Fitting a nanobody to UDP-glucose 4-epimerase

How can a binder cover aromatic rings while satisfying the polar groups beside them? This site on UDP-glucose 4-epimerase mixes tyrosines and phenylalanines, which tend to favor close packing, with aspartates and serines, which need hydrogen-bond partners when they lose contact with water.

Target sequence: MAIKRLLVTKAAAEVIEQLKKENGELVFNQSGGCCDGTAPMCYAKSDFYVPSRNVKMGEICGCEFFIDKEQFEYFRHTEITIDVKEEKAAFGNSFSLEIDLGYQFITKSRIFTDEEYKEIEKDNL

Starting nanobody sequence: QLQLVESGGGLVQAGGSMRLSCAASRNIENYGAGWHRQAPGKQRELVAKILKKRITYADSVKGRFTISRDNTKNTVYLQMNSLKVEDTAVYYCAAHDFADGRLYWGQGTQVTVSS

The two are predicted to dock like this:
């Protein structure tokens, strides 16, 4: 089985499928925030302004996942898993769709082994 | 840093109309924009938002309120018609930066609807 850079948990996938039913096609964007860290943001595809420096890192649940090009260089050696946690209705700095359902998408990461990294580079990812 | 300043709130009779304005300190053409409100003893709630293509309204205001923006003036508007006492709240302007994923908030403007 080919090594993937971008994975999704079952819990996150269930929330994503619910959001698709409510909003149509979705898109994800990993923010390049400077201060509080970064989070995967989820938008309806028709509502999203793709930042000019962002590139497609992969797909989750059939949805494109974008990331800042310079930030992607930081994650080149990293497996990224999109998970979800419950988030009480606090008004934070987010128009991400899952917030309205009481959730927040989060990232978990690990560094690839050398063998895995060699494999991911061969598979164009 | 982005600053947002609301204006246009005040006292209005039920059935009346009011227009709120939100002036941004710089161009927010590529930002999402929205209005939220907080009534006494309640959590802040979305009233309306406008992103690239889609405008979304809370069910309680649909058909009565209209969000719009004028990017040449860096201003977001909320036209509120057929106002009800239940619309009484502090109204907050919000701008969403897609690059950093944050919402930026104004200070709020009070809207009071009397019967």
């Amino acid at each position: 089985m080919a090594i993937k850079r971008l994975l999704v948990t079952k819990a996150a996938a269930e929330v994503i499928e619910q959001l698709k039913k409510e909003n149509g096609e979705l898109v994800f964007n990993q923010s390049g925030g400077c201060c509080d860290g970064t989070a995967p943001m989820c938008y309806a595809k028709s509502d999203f302004y793709v930042p000019s420096r962002n590139v497609k890192m992969g797909e989750i649940c059939g949805c494109e996942f974008f990331i800042d090009k310079e930030q992607f260089e930081y994650f080149r050696h990293t497996e990224i898993t999109i998970d979800v946690k419950e988030e009480k209705a606090a008004f934070g700095n987010s128009f991400s769709l899952e917030i309205d359902l009481g959730y927040q998408f989060i990232t978990k990461s690990r560094i690839f082994t050398d063998e895995e990294y060699k494999e991911i580079e061969k598979d164009n990812l | 840093q982005l600053q947002l300043v609301e204006s246009g709130g005040g006292l209005v009779q039920a059935g009346g109309s009011m227009r709120l304005s939100c002036a941004a300190s710089r161009n927010i053409e590529n930002y999402g924009a929205g209005w939220h409100r907080q009534a006494p003893g309640k959590q802040r709630e979305l009233v309306a938002k406008i992103l690239k293509k889609r405008i979304t309204y809370a069910d309680s205001v649909k058909g009565r309120f209209t969000i719009s923006r004028d990017n040449t003036k860096n201003t977001v508007y909320l036209q509120m018609n057929s106002l009800k006492v239940e619309d009484t709240a502090v109204y907050y302007c919000a701008a969403h930066d897609f690059a950093d994923g944050r919402l930026y908030w104004g200070q709020g403007t009070q809207v009071t609807v009397s019967s």

All structures and outcomes here are computed predictions, and real binding may differ. Numbering is sequential along each chain, with no antibody scheme.

Initially, the binder's CDR2 loop meets target Asp47, its CDR3 loop covers target Tyr43, and both touch target Phe95. Each candidate mutates the running best binder, and its mutations carry forward only where stated.

True or false: Lys52→Ile with Arg102→Pro would boost affinity? Binder Lys52 rests against target Asp47 and Tyr49, while Arg102 has no lasting contact.

Prediction: False; expected affinity goes down. No reliable binding arrangement emerges. Proline may distort CDR3, but the two mutations' effects cannot be separated here.

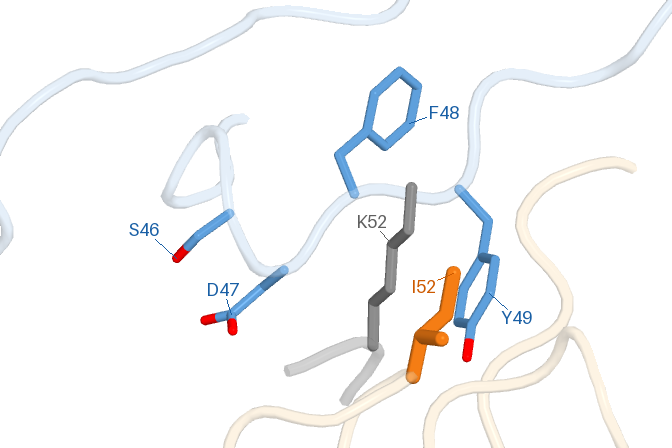
Lys52→Ile overlaid on the earlier pose near target Asp47 and Tyr49, with the old side chain gray, the new orange and target residues blue. In every panel, a dashed line is a polar contact in that particular model; some don't hold up in repeat predictions, and the text doesn't count them.

Would Lys52→Tyr alone, replacing that same neighbor of target Asp47 and Tyr49, bind better or worse?

Prediction: Worse; modelled binding drops. The binder's placement is uncertain, perhaps because a broad, rigid ring fits poorly where a flexible chain lay.

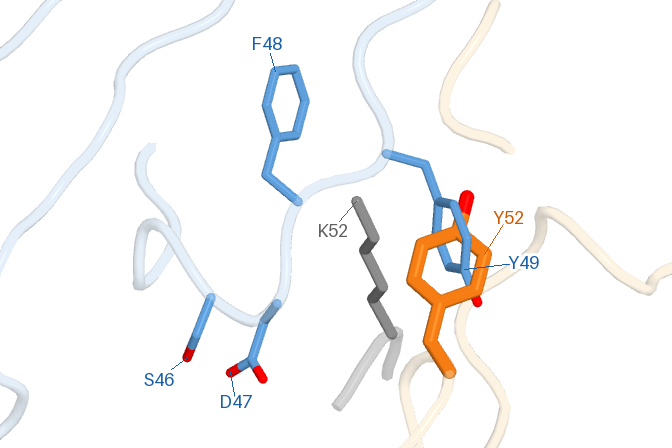
Lys52→Tyr overlaid on the earlier pose near target Asp47 and Tyr49.

Binder Lys49 lies against target Phe95, while Arg54 hydrogen-bonds to target Asn23 and forms a salt bridge with Asp47. Briefly, what do Lys49→Thr and Arg54→Asn do to binding?

Prediction: They are expected to impair it. No dependable pose is found. Threonine may be too short to cover the target ring, though neither mutation is isolated.

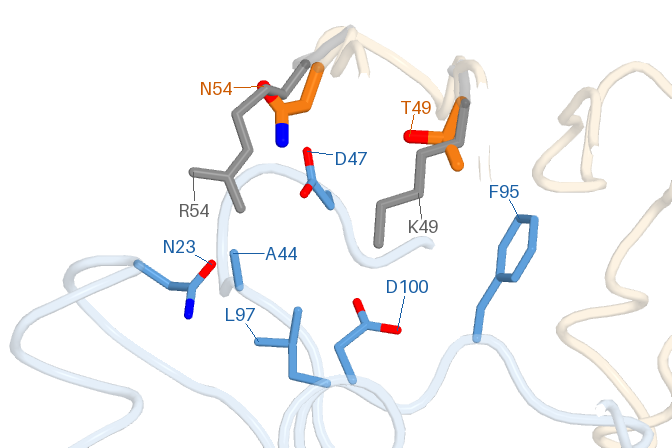
Lys49→Thr and Arg54→Asn overlaid on the earlier pose near target Asn23, Asp47 and Phe95.

How would you characterize Leu51→Met with Asp100→Gly? Binder Leu51 contacts target Asp47 and Phe95; binder Asp100 grazes target Ser31 and Gly33.

Prediction: Essentially unchanged computed binding. Met51 keeps only target Phe95, and Gly100 brushes target Gly32. New hydrogen bonds to target Ser94 may offset the loss of binder Arg54's salt bridge.

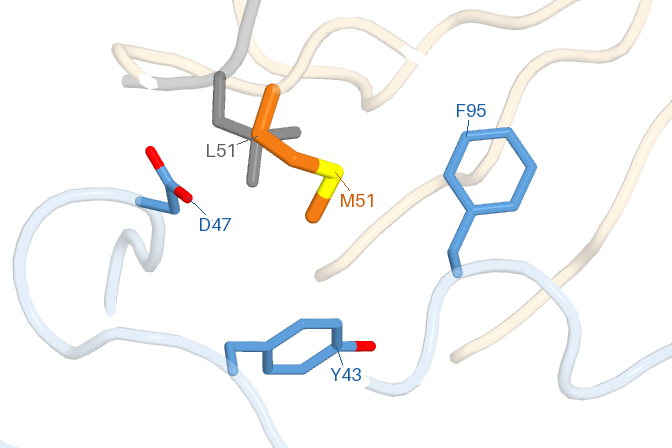
Leu51→Met beside target Tyr43, Asp47 and Phe95.

Binder Gly32 just reaches target Phe95, and binder Phe98 nestles among target Tyr43, Phe48 and Tyr49. Does Gly32→Tyr with Phe98→His retain, exceed or fall short of the running best's binding?

Prediction: Modelled binding falls short. The complex has no trustworthy arrangement. Tyrosine may crowd the interface, or polar histidine may suit the aromatic cluster poorly.

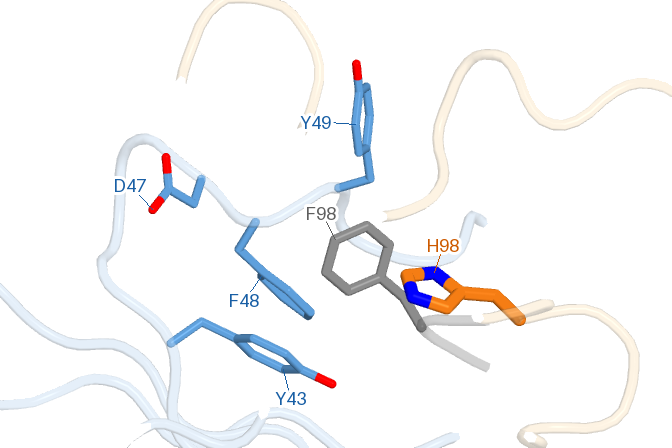
Phe98→His overlaid on the earlier pose near target Tyr43, Phe48 and Tyr49.

What does Lys53→Arg mean for target engagement? The binder's lysine only skims target Ser46 and Asp47.

Prediction: Probably much stronger engagement, making this the running best. Arg53 settles against target Ser46. That packing may steady CDR2, although it hardly explains so large a gain.

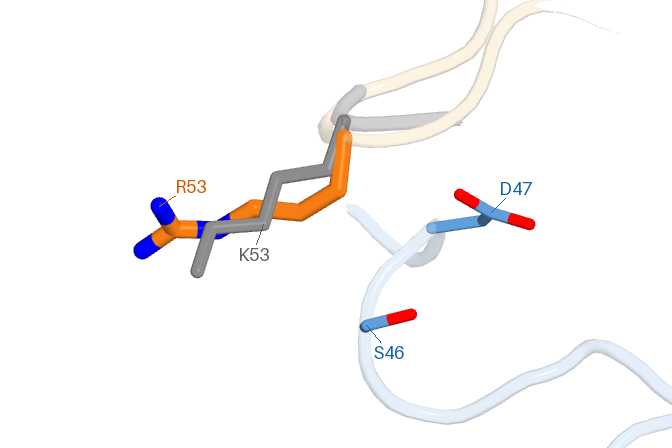
Lys53→Arg beside target Ser46 and Asp47.

Binder Gly32 still grazes target Phe95. Binder Phe98 contacts target Tyr43, Phe48 and Tyr49, and its backbone now hydrogen-bonds to target Asn29. True or false: Gly32→Val with Phe98→Ile would raise affinity?

Prediction: False; expected affinity falls sharply. No credible pose remains. Isoleucine is hydrophobic but lacks a flat ring, so shape may matter, though valine could also be responsible.

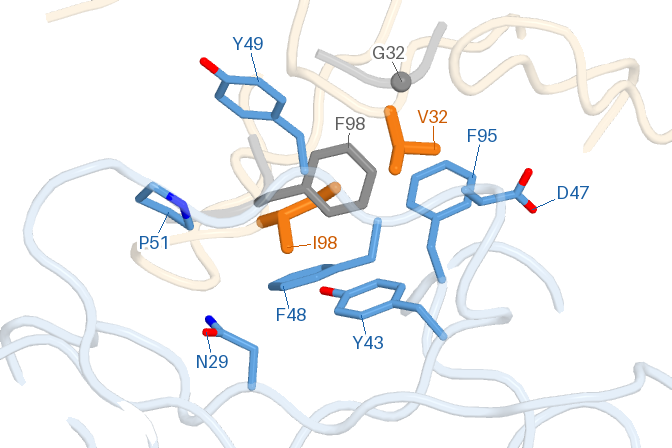
Gly32→Val and Phe98→Ile with target Tyr43, Phe48, Tyr49 and Phe95.

Would Asp100→Ser with Leu103→Asn bind better or worse? Binder Asp100 lightly touches target Ser31 through Gly33, and Leu103 lies along target Asn93, Ser94 and Phe95.

Prediction: Better; modelled binding improves, and both mutations carry forward. Ser100 forms a backbone-to-backbone hydrogen bond with target Gly32. Asn103 bonds to target Gly92's backbone while still touching Phe95, and binder His36 and Lys49 gain bonds to target Ser94. Small, neutral polar residues plausibly suit these loops.

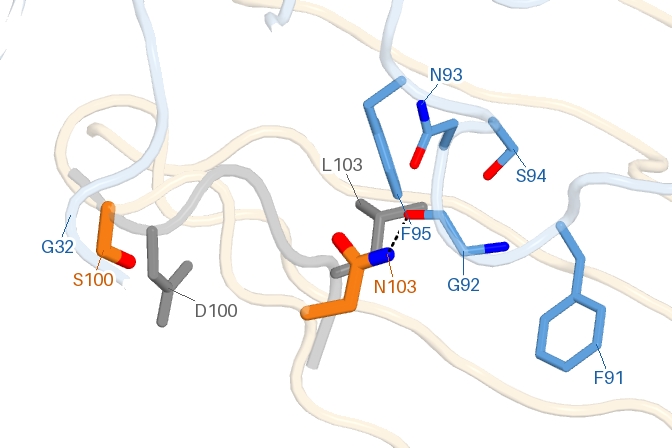
Asp100→Ser and Leu103→Asn with target Gly32, Gly92 and Phe95.

Binder Gly32 skims target Phe95. Binder Lys49 presses on that ring, bonds to target Ser94's backbone and pairs with target Asp100. In brief, how do Gly32→Leu and Lys49→Arg affect binding?

Prediction: They greatly impair computed binding. The binder shifts, with Leu32 against target Asp47 and Phe95 and Arg49 salt-bridged to target Asp47. Binder His36 loses target Ser94. Added bulk at either position may displace the binder.

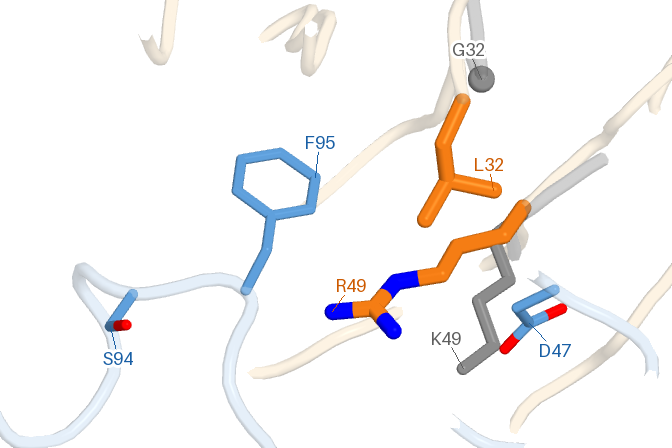
Gly32→Leu and Lys49→Arg near target Asp47, Ser94 and Phe95, with the old binder overlaid on the new pose.

What outcome follows Leu51→Tyr with Lys52→Ile? Both original residues touch target Asp47, and the leucine also meets target Phe95.

Prediction: Modelled binding is about unchanged. Those contacts persist, and Tyr51 adds packing with target Leu97 and a hydrogen bond to Phe95's backbone. Binder His36 loses target Ser94, possibly cancelling the benefit.

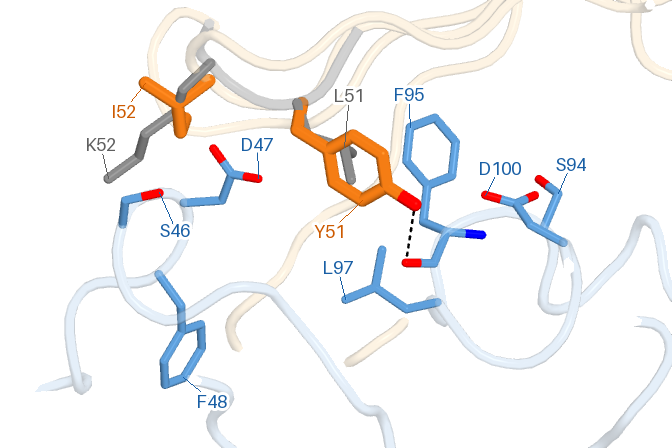
Leu51→Tyr and Lys52→Ile with target Asp47, Phe95 and Leu97.

Binder His96 hydrogen-bonds to target Tyr43 and sits against both Tyr43 and Phe95. Binder Asn103 contacts target Gly92 and Phe95. Does His96→Ile with Asn103→Leu match, exceed or fall short of the running best?

Prediction: Expected binding falls far short. The binder cannot be placed reliably. Since earlier designs accommodate Leu103, losing histidine's ring and hydrogen bond is the likelier cause.

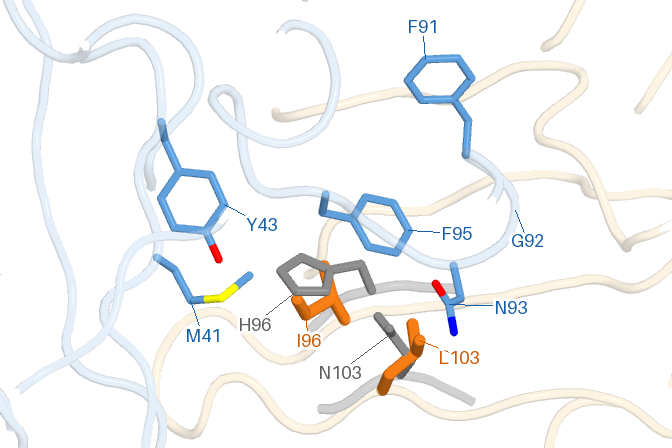
His96→Ile and Asn103→Leu with target Tyr43, Gly92 and Phe95.

What happens to engagement with Arg54→Asn and Thr56→Tyr? Binder Arg54 forms a salt bridge with target Asp47, while Thr56 scarcely reaches target Asp100.

Prediction: Probably stronger engagement, and this becomes the running best. Asn54 hydrogen-bonds to target Ser46 and Asp47, while Tyr56 bonds to target Asp47 and leans on Leu97. This network may outweigh the lost salt bridge and the bonds given up by binder Lys49, Ser100 and Asn103.

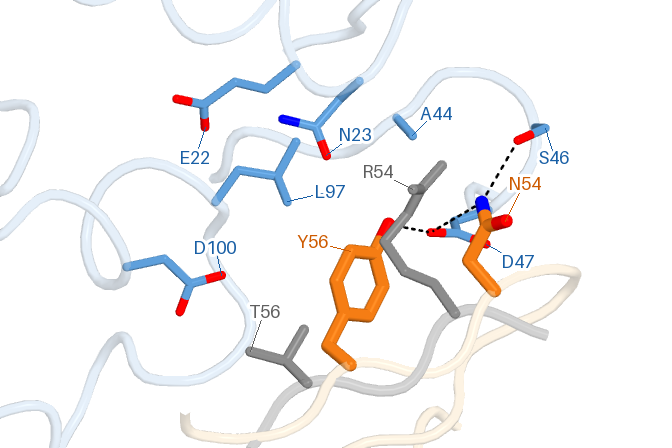
Arg54→Asn and Thr56→Tyr with target Ser46, Asp47 and Leu97.

Binder Arg53 rests on target Ser46 and bonds through its backbone to target Asp47. True or false: Arg53→Asp would increase affinity?

Prediction: False; expected affinity stays about level. Asp53 keeps both interactions despite the charge reversal, suggesting that positive charge is unnecessary here at this stage.

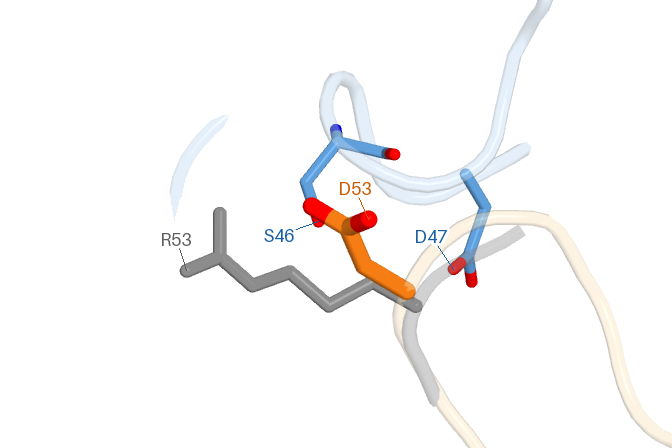
Arg53→Asp beside target Ser46 and Asp47.

Is Asn54→Tyr with Gly101→His better or worse than the running best? Binder Asn54 bonds to target Ser46 and Asp47, and Gly101 brushes target Ser31 and Asp36.

Prediction: Much worse; modelled binding drops steeply. In a shifted pose, Tyr54 meets target Leu97 and Asp100, while His101 contacts target Ser31, Asp36 and Met41. Binder Tyr56 also loses its bond to target Asp47, so dismantling that network is a plausible cause.

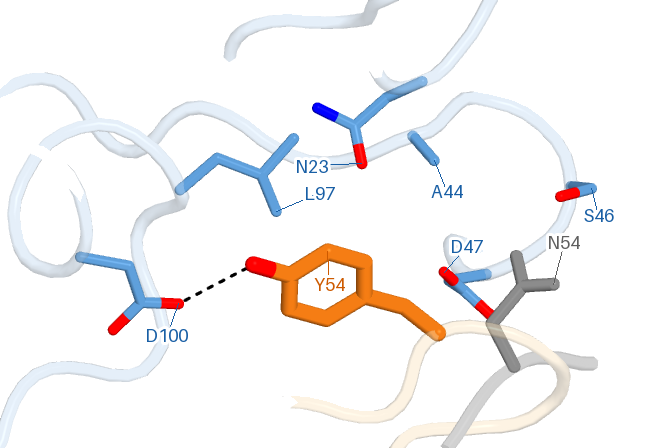
Asn54→Tyr with target Ser46, Asp47, Leu97 and Asp100.

Binder Lys52 touches target Asp47 and Tyr49, while Gly101 grazes target Ser31 and Asp36. Briefly, what do Lys52→Ile and Gly101→Ala do?

Prediction: No appreciable effect on computed binding. Ile52 stays against target Asp47 and adds a backbone bond to it, and Ala101 reaches target Met41. Reduced contact with target Tyr49 may balance these gains.

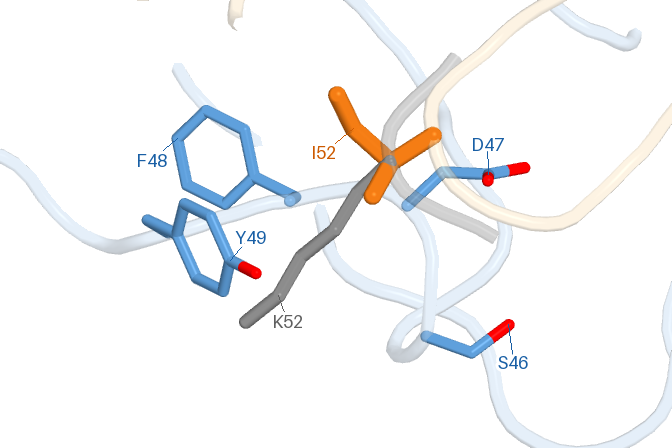
Lys52→Ile beside target Asp47, Phe48 and Tyr49.

How would you characterize Arg53→Lys with Tyr56→Ile? Binder Arg53 contacts target Ser46 and Asp47; Tyr56 bonds to target Asp47 and covers Leu97.

Prediction: Impaired modelled binding. Lys53 preserves the arginine's contacts, but Ile56 has no stable partner, which points toward the missing tyrosine. Lysine may contribute too, given its earlier disadvantage against arginine.

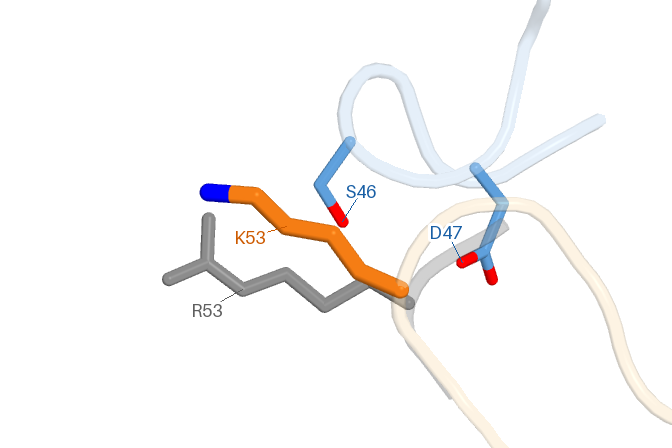
Arg53→Lys beside target Ser46 and Asp47.

Binder Lys52 lies against target Asp47 and Tyr49, and Asn103 against target Phe95. Does Lys52→Ile with Asn103→Asp retain, exceed or fall short of the running best's binding?

Prediction: It is expected to fall short. Ile52 touches and backbone-bonds to target Asp47, and Asp103 keeps target Phe95, but contacts with target Tyr49 and Ser94 erode. Because Ile52 appears in candidates that hold level, a charge beside the aromatic ring is the likelier problem.

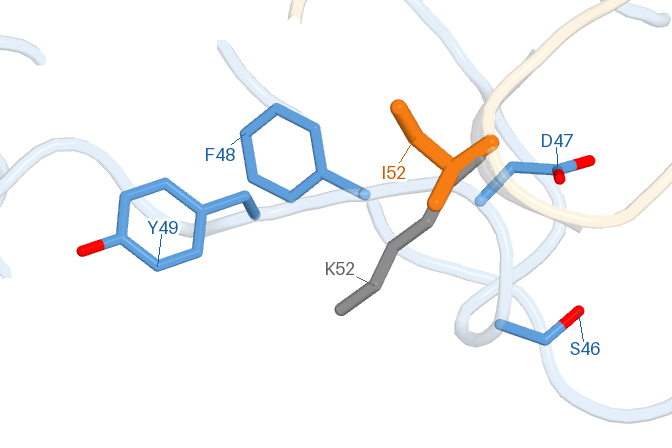
Lys52→Ile with target Ser46 through Tyr49.

What does Leu51→Tyr alone now mean for engagement? The binder's leucine contacts target Asp47 and Phe95.

Prediction: Probably far weaker engagement. The pose moves, and Tyr51 keeps target Asp47 but loses Phe95. The earlier Tyr51 candidate holds level with different residues at binder positions 52, 54 and 56, so the present neighbors may leave less room for a ring.

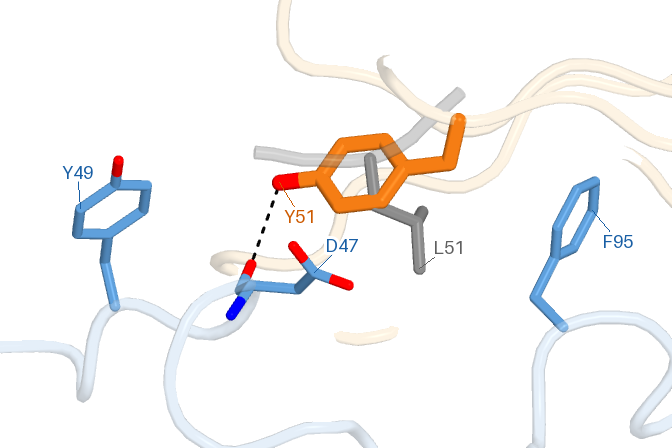
Leu51→Tyr beside target Asp47, Tyr49 and Phe95.

The overall best design carries Lys53→Arg, Arg54→Asn, Thr56→Tyr, Asp100→Ser and Leu103→Asn. It is predicted to bind far better than the start, with a confidently modelled interface.

Final sequence: QLQLVESGGGLVQAGGSMRLSCAASRNIENYGAGWHRQAPGKQRELVAKILKRNIYYADSVKGRFTISRDNTKNTVYLQMNSLKVEDTAVYYCAAHDFASGRNYWGQGTQVTVSS

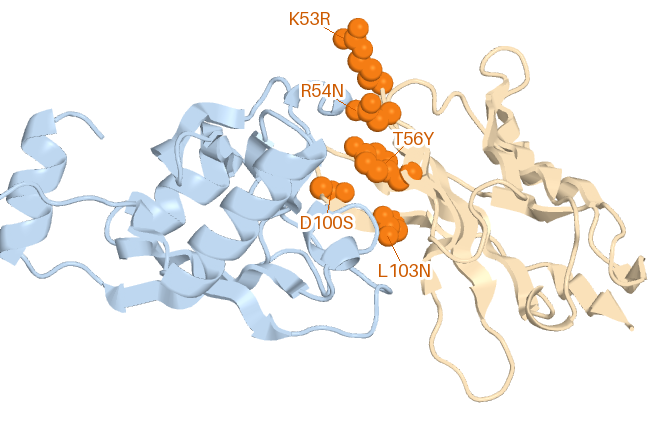
The final complex, with the target pale blue, the binder pale orange and side chains differing from the start as orange spheres.

What does this target want? Around its Ser46 and Asp47, the predictions favor hydrogen bonds from the CDR2 backbone and from a compact binder Asn54 paired with Tyr56. Over its aromatic residues, they favor keeping the rings of binder His96 and Phe98, with binder Lys49, Leu51 and a neutral Asn103 surrounding target Phe95, and binder His36 meeting target Ser94.

Binder position 53 accepts arginine or aspartate, and position 52 can accommodate isoleucine. The predictions discourage tyrosine at binder positions 52 and 54, or at 51 in the final setting, as well as added bulk at 32 and negative charge at 103. Many of these preferences come from paired mutations, so they remain inferences about the individual residues.